Substitutions in a nanobody modelled against a viral A-type inclusion protein

The target is a protein from Cytophagales annotated as a viral A-type inclusion protein, and the sequence used may be one domain of it.

Target sequence: MKYLTVMIVALMAAACSPKKQQTEEKPPADLKTQVMAVHDEVMPKMGELRTTQKELLAMADSSATDSVMAAKYQELATQIELANESMMDWMRKFNPNFEGSEEEVKAYLQDQLKGIKKVSDDMNNSLKAGREALED

Starting nanobody: DVQLQESGGGLVQAGGSLRLSCAASGSISSIISRGWWRQAPGKEREFVARITRKGRTYLADSVKGRFTISIDSAENTLALQMNRLKPEDTAVYYCFAFAEQTYWGQGTQVTVSS

Structure prediction before any mutation:
């Protein structure tokens, strides 16, 4: 009896922390703010992407570059172009004023966040690969 | 705000030599490559030479064996040694530095007379 009472009190004391040290509420930026944050982080790189693309194409056309390296520069320039086009396409299609139920708006913005993250990865990866090739 | 400035151009007879230099008015961080382009009257701009951050050099076929690209011991200047000059080398020579953007010089005239 005494041990059961002690055990019950101990369990009740442990149960007294269910609201928990971990705040159940995630105070995230709303989904639209998260989407725009990804977009705004990578947009300033458009100038670097364009400049790197021009340099790759210029070097691909030079007589100092053999045919194997010229093909590599051309492919990297194409990847930059595709990444830039994907950002332009995403911006054209994104509806910041999408209307619907609360659940429909949430689903739309989650899908858009996934999309802009892929665009961001493509822009960053193509920029990095292009610049690495030009410094070799 | 940073500007590149060429020097060392001028008039020289065929077979002669010139040394071009390119200096920056300030600091450019993270330069990936530096080099030279040239443009003759009525022609498209053409690549001459570049040196990469890793020290590799690339020269156009038309100047291989005659031109040498280097970074001077001052560490702040790019150089182009041009030997056995031909009238076909007559052009305005522009230096460039490729970093977060491409910086260009104003150009220096090289004239090779026969």
């Amino acid at each position: 009896m005494k041990y059961l009472t002690v055990m019950i009190v101990a369990l009740m004391a442990a149960a007294c922390s269910p609201k928990k040290q971990q705040t159940e509420e995630k105070p995230p930026a709303d989904l639209k703010t998260q989407v725009m944050a990804v977009h705004d982080e990578v947009m300033p790189k458009m100038g670097e992407l364009r400049t790197t693309q021009k340099e790759l194409l210029a070097m691909a056309d030079s007589s100092a570059t053999d045919s194997v390296m010229a093909a590599k520069y051309q492919e990297l320039a194409t990847q930059i172009e595709l990444a830039n086009e994907s950002m332009m396409d995403w911006m054209r299609k994104f509806n910041p004023n999408f209307e619907g139920s609360e659940e429909e708006v949430k689903a739309y913005l989650q899908d858009q966040l996934k999309g802009i993250k892929k665009v961001s990865d493509d822009m960053n990866n193509s920029l990095k690969a292009g610049r690495e090739a030009l410094e070799d | 705000d940073v500007q590149l400035q060429e020097s060392g151009g001028g008039l020289v007879q065929a077979g002669g030599s010139l040394r071009l230099s390119c200096a920056a008015s300030g600091s450019i961080s993270s330069i990936i490559s530096r080099g030279w382009w040239r443009q003759a009257p009525g022609k498209e701009r053409e690549f001459v030479a570049r040196i990469t951050r890793k020290g590799r050099t690339y020269l156009a076929d038309s100047v291989k064996g005659r031109f040498t690209i280097s970074i001077d011991s001052a560490e702040n200047t790019l150089a182009l040694q041009m030997n056995r000059l031909k009238p076909e080398d007559t052009a305005v020579y522009y230096c460039f530095a490729f970093a977060e953007q491409t910086y260009w010089g104003q150009g220096t005239q090289v004239t090779v007379s026969s």

The site combines helical surface, around target residues 48 to 59, Tyr73 and 131 to 135, with loop residues Ser62 to Ala64 and the terminal Asp136. Numbering runs sequentially along each chain, with no antibody scheme. All structures and binding outcomes here are computed, and none has been checked by experiment. Each mutant is built on and compared with the template, the best design so far.

The first mutant is I32V/R56Y/Q101E, and predicted binding is sharply reduced. In the template, CDR1 Ile32 lies against target Arg131, Leu134 and Glu135, CDR2 Arg56 rests on target Asp136, and CDR3 Gln101 grazes target Thr51. The mutant has no reliable docked position. It shortens a hydrophobic side chain and becomes more negative opposite an acidic site, but the three effects cannot be separated.

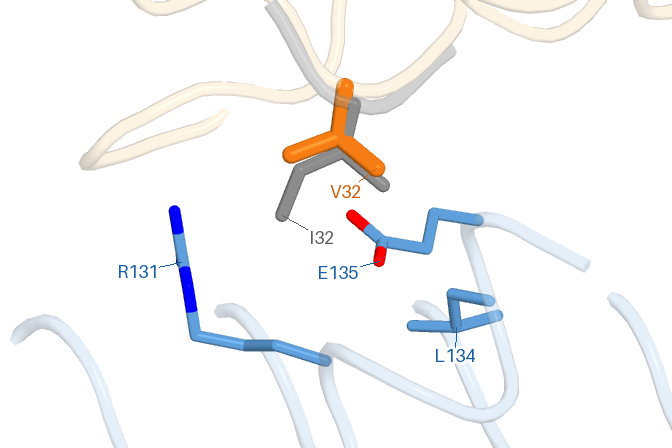
I32V laid onto the template's pose near target Arg131, Leu134 and Glu135, with the old side chain gray, the new one orange and target residues blue. In every panel, a dashed line is a polar contact in that particular model; the description keeps to bonds found in a majority of the models.

T102E, in CDR3, leaves predicted binding essentially unchanged. Thr102 only brushes target Thr51 and Glu55. The longer glutamate packs against Glu55 but brings two negative charges together, so added contact and repulsion may cancel.

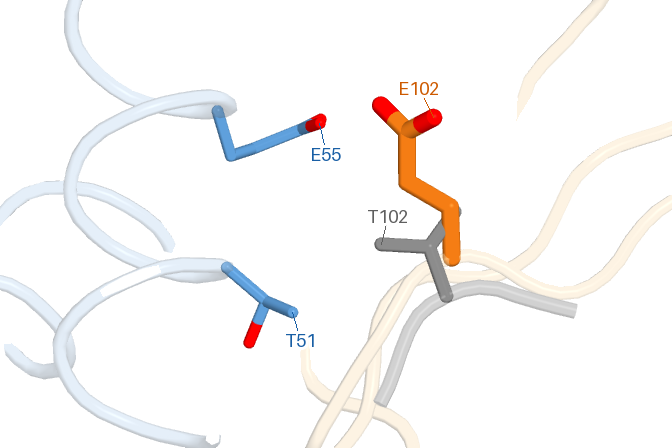
T102E with target Thr51 and Glu55.

With Q101S, predicted binding is about the same. Glutamine and serine both make only glancing contact with target Thr51, which suggests that the long amide side chain contributes little. The starting design remains the template.

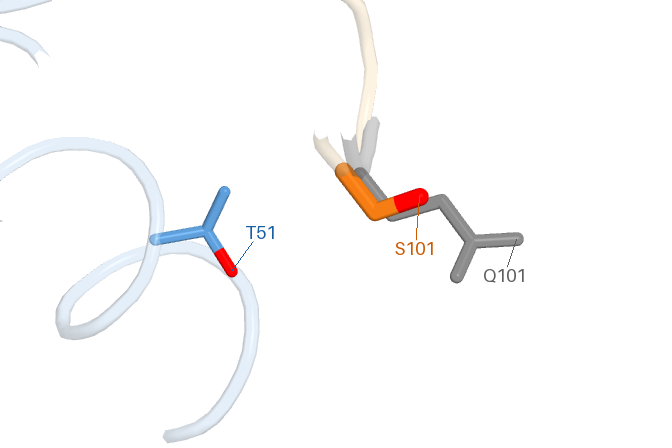
Q101S with target Thr51.

K54Y, in CDR2, greatly reduces predicted binding. The binder's Lys54 lies along target Glu135 and forms a salt bridge with Asp136, and the tyrosine mutant cannot be placed with confidence. A flexible, positive side chain probably suits this acidic chain end better than a rigid, neutral ring.

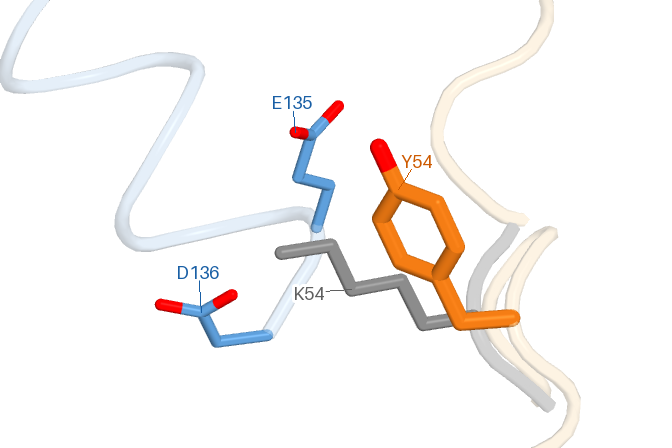
K54Y laid onto the template's pose near target Glu135 and Asp136.

For F98Y, predicted binding is again much reduced. CDR3 Phe98 sits among target Thr51, Thr52, Glu55 and Leu134, bridging helical segments that are distant in sequence. Tyrosine adds just a hydroxyl, yet no dependable complex results. The spot may lack either room or a hydrogen-bond partner for that group.

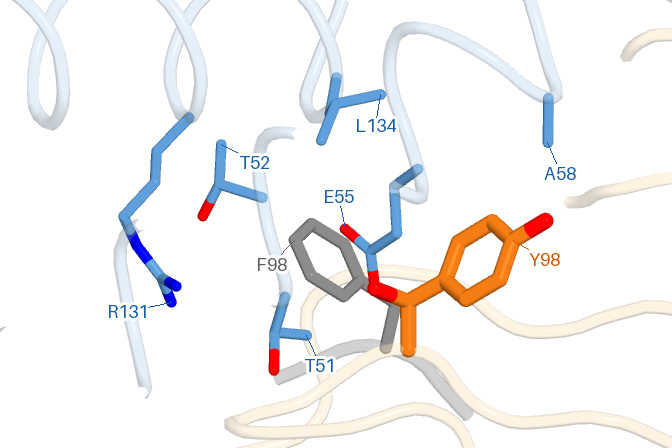
F98Y with target Thr51, Thr52, Glu55, Ala58, Arg131 and Leu134.

The mutant R56L/L59T/F96L shows a large reduction in predicted binding, and its placement is uncertain. In the template, Arg56 contacts target Asp136, while CDR2 Leu59 and CDR3 Phe96 just reach target Ala64 and Glu55, respectively. Removing a positive charge beside the aspartate is a plausible cause, although smaller residues at 59 and 96 could also disturb the nanobody's own packing.

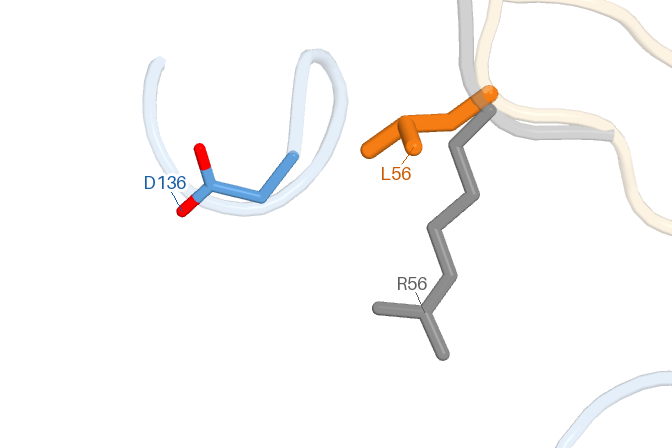
R56L laid onto the template's pose near target Asp136.

I28T/Q101S/T102E improves predicted binding. Binder residue 28, in CDR1, has no lasting target contact as isoleucine or threonine. Ser101 now sits against target Thr51, and Glu102 forms a salt bridge with the target's Lys54, a pairing absent from the single mutant. Elsewhere, binder Phe96 settles onto target Glu55, the backbone of binder Glu100 hydrogen-bonds to target Thr51, and the binder's own Lys54 gains a backbone-to-backbone hydrogen bond with target Glu135. Framework Trp37 loses contact with target Ala58.

Q101S and T102E were each neutral alone, and I28T has no single mutant, so the gain belongs to the combination. One reading is that together they let CDR3 seat more closely on the helix. This mutant becomes the template, with all three substitutions carried forward.

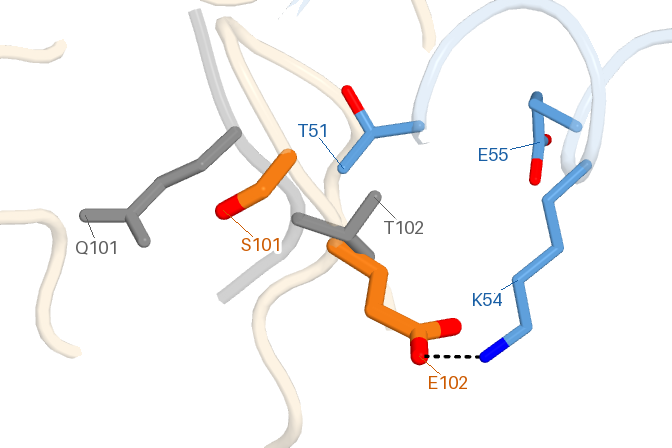
T102E and Q101S with target Thr51, Lys54 and Glu55.

R56Y on its own reduces predicted binding severely. The template's arginine leans on target Asp136, whereas the tyrosine mutant finds no convincing arrangement on the target. This substitution is therefore damaging without its earlier companions. Both neutral replacements tried here accompany large losses, consistent with a preference for positive charge near the aspartate even without a defined salt bridge.

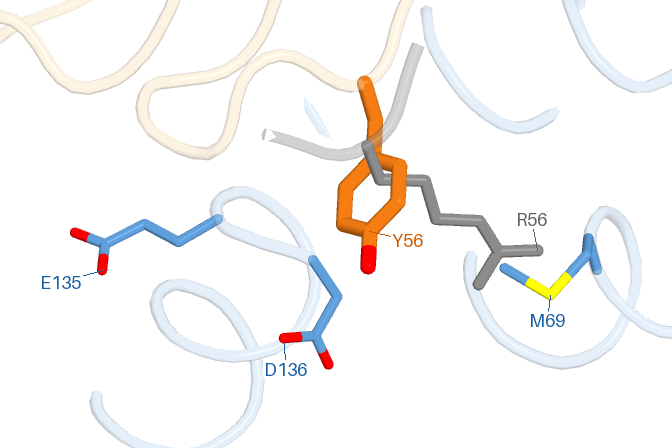
R56Y with target Met69, Glu135 and Asp136.

Predicted binding is heavily reduced by E102Q. Glutamine keeps nearly the same shape but lacks the charge that pairs with target Lys54, and the modelled complex becomes unreliable. This template seems to depend on that pairing. The dependence may be specific to its CDR3 arrangement, since the starting design docks with a neutral threonine here.

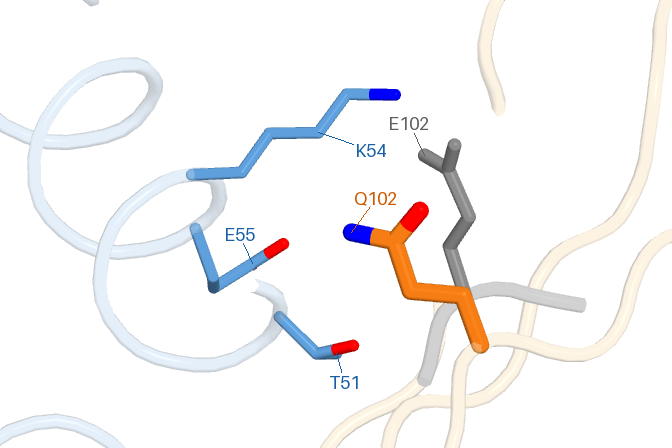
E102Q with target Thr51, Lys54 and Glu55.

I32G/Y58L/L59F gives strongly reduced predicted binding, with no trustworthy pose. Glycine removes the side chain that covers target Arg131, Leu134 and Glu135. CDR2 Tyr58 packs against target Ala64 and hydrogen-bonds to the backbone of Asp136, a bond that a leucine side chain cannot make. Leu59 has only a light touch on Ala64. The changes at 32 and 58 look the more costly, though this mutant isolates neither.

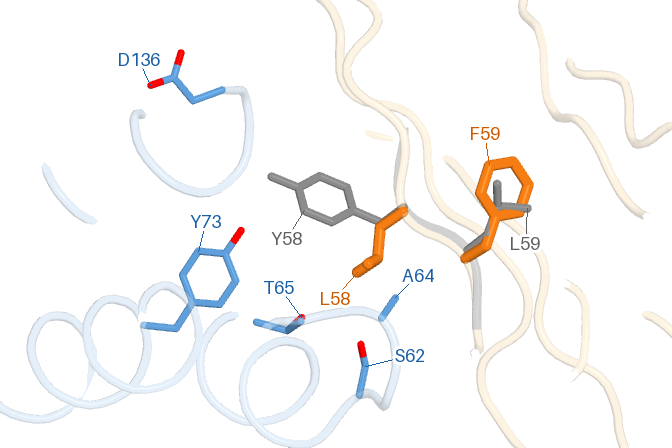
Y58L and L59F laid onto the template's pose near target Ser62, Ala64, Thr65, Tyr73 and Asp136.

With R53L, predicted binding is reduced by a wide margin. CDR2 Arg53 forms a salt bridge with target Glu135, and the leucine mutant has no well-defined binding mode. Leucine offers a carboxylate neither charge nor hydrogen bonds, so the lost salt bridge is the likely cause.

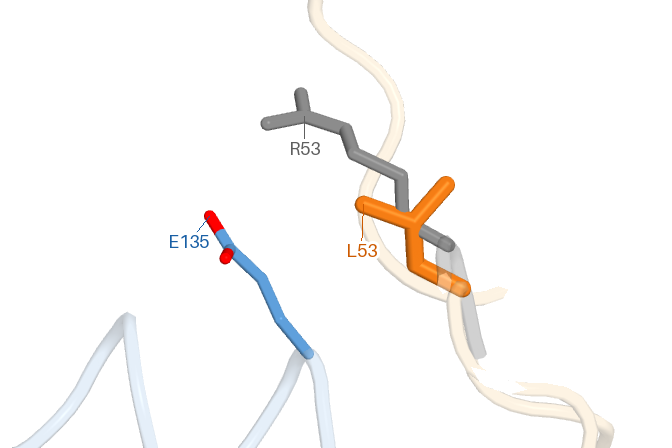
R53L with target Glu135.

The single substitution I32A also reduces predicted binding greatly and leaves the docking unresolved. A methyl group is probably too short to cover target Leu134 and the aliphatic parts of Arg131 and Glu135 as isoleucine does. The valine and glycine mutants fit a need for hydrophobic bulk here, although both carry other substitutions.

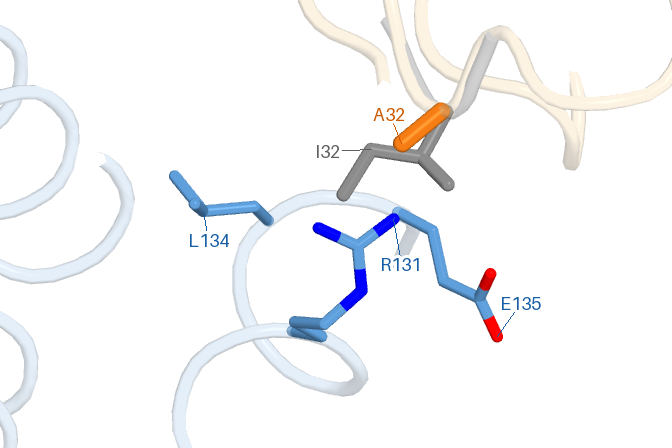
I32A laid onto the template's pose near target Arg131, Leu134 and Glu135.

For F96Y, predicted binding is improved. Phe96 packs against target Glu55, while the tyrosine only skims Glu55 and Met59 and shows no new hydrogen bond to the target. These contacts do not explain the gain. A hydroxyl may simply suit a partly exposed position beside a carboxylate. Tyr96 is kept, and this mutant is the new template.

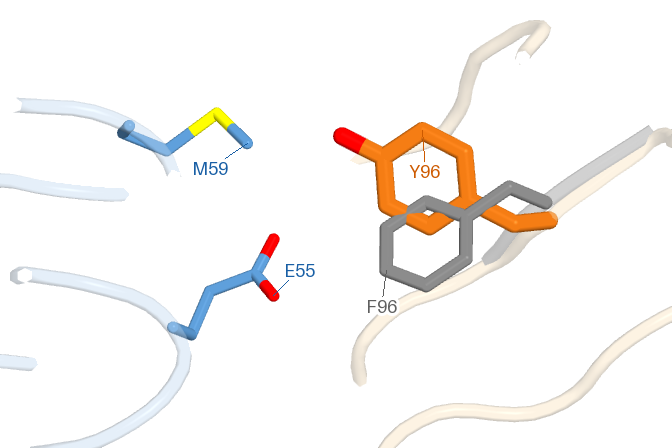
F96Y with target Glu55 and Met59.

L59F leaves predicted binding more or less unchanged. Phenylalanine, like leucine, hardly reaches target Ala64, so the extra bulk appears to add nothing at the interface. This also suggests that L59F was not the main problem in I32G/Y58L/L59F. The template keeps Leu59.

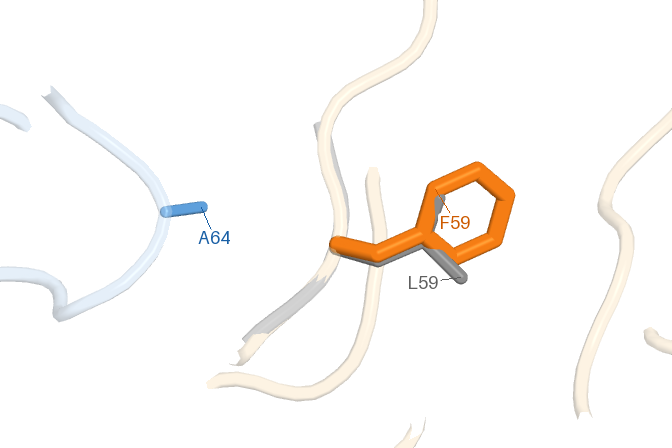
L59F with target Ala64.

In S30A/Y58R/E100G, predicted binding is far reduced. CDR1 residue 30 loses its faint contact with target Arg131. Gly100 keeps the backbone hydrogen bond to target Thr51 but gives up the glutamate's packing on Glu48. Arg58 no longer bonds to the backbone of target Asp136 as tyrosine did, and instead lies against Ser62 and Ser63, hydrogen-bonding to the latter.

Binder Arg56 picks up a bond to the Asp136 backbone, and binder Glu102 packs against target Lys54. However, framework Phe47 leaves target Met59 and Ala64, and framework Asp61 loses its backbone hydrogen bond to target Ser63. The new contacts apparently fail to make up for this loosened framework, though no single substitution can be blamed.

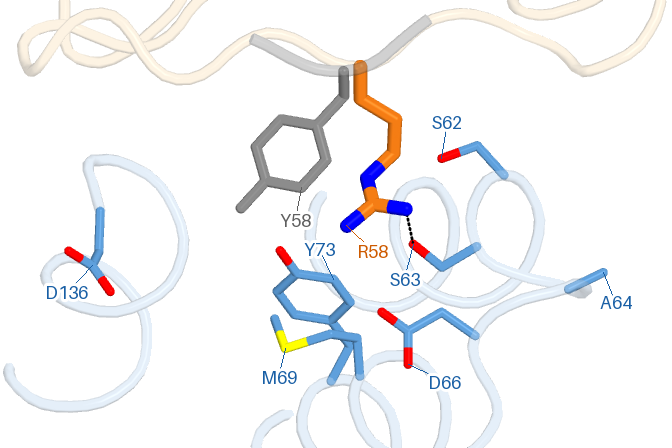
Y58R with target Ser62, Ser63, Ala64, Asp66, Met69, Tyr73 and Asp136.

R53K/K54S/F98L reduces predicted binding substantially. Binder Lys53 still touches target Glu135 but lacks arginine's salt bridge. Ser54 preserves the backbone hydrogen bond to Glu135 and the contact with Asp136, yet loses the packing along Glu135. Leu98 keeps only target Glu55, letting go of Thr51, Thr52 and Leu134. Binder Glu100 and Ser101 also lose their hold on the helix around target Glu48 and Thr51, although Glu102 now touches Thr51. Both CDR2 and CDR3 lose contacts, so the cost may be shared.

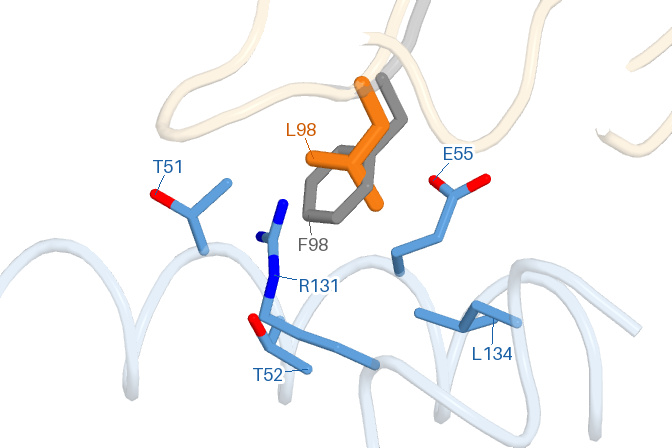
F98L with target Thr51, Thr52, Glu55, Arg131 and Leu134.

The best design overall is I28T/F96Y/Q101S/T102E. Its predicted binding is greatly improved over the starting nanobody, and its interface is modelled with confidence.

Final sequence: DVQLQESGGGLVQAGGSLRLSCAASGSTSSIISRGWWRQAPGKEREFVARITRKGRTYLADSVKGRFTISIDSAENTLALQMNRLKPEDTAVYYCYAFAESEYWGQGTQVTVSS

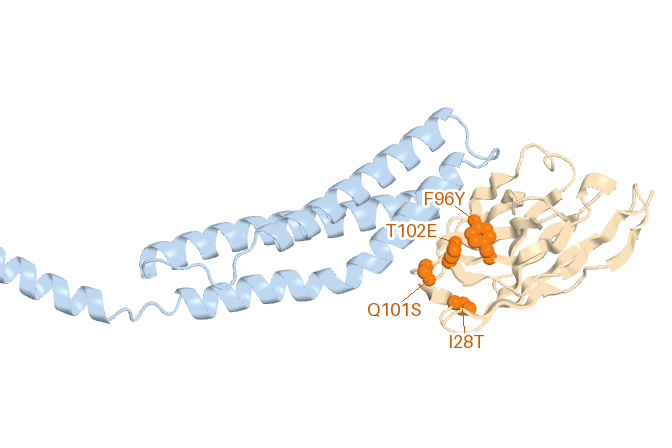
The final complex, with the target pale blue, the binder pale orange and side chains that differ from the start as orange spheres.

Against this target, the predictions favor a basic CDR2 facing the acidic Glu135 and Asp136, with binder Arg53 forming a salt bridge and Lys54 and Arg56 lying alongside. They also favor a full-sized hydrophobic residue at binder position 32, against target Arg131 and Glu135, and phenylalanine at 98, between target Thr51, Thr52, Glu55 and Leu134. At the edge of CDR3, the preferred arrangement pairs Glu102 with the target's Lys54, in the company of Ser101 and Thr28. Tyrosine is favored over phenylalanine at 96, and position 59 accepts leucine or phenylalanine.

Other binder residues support the modelled interface without having been tested alone. Phe47 covers target Met59, Ser62 and Ala64, Arg50 hydrogen-bonds to target Tyr73 and the Leu134 backbone, and Thr52 and Tyr58 bond to the backbone at the target's end. The predictions argue against neutralizing the basic CDR2 residues, shrinking Ile32, adding a hydroxyl to Phe98 or trimming it, and removing the charge of Glu102 once its salt bridge has formed.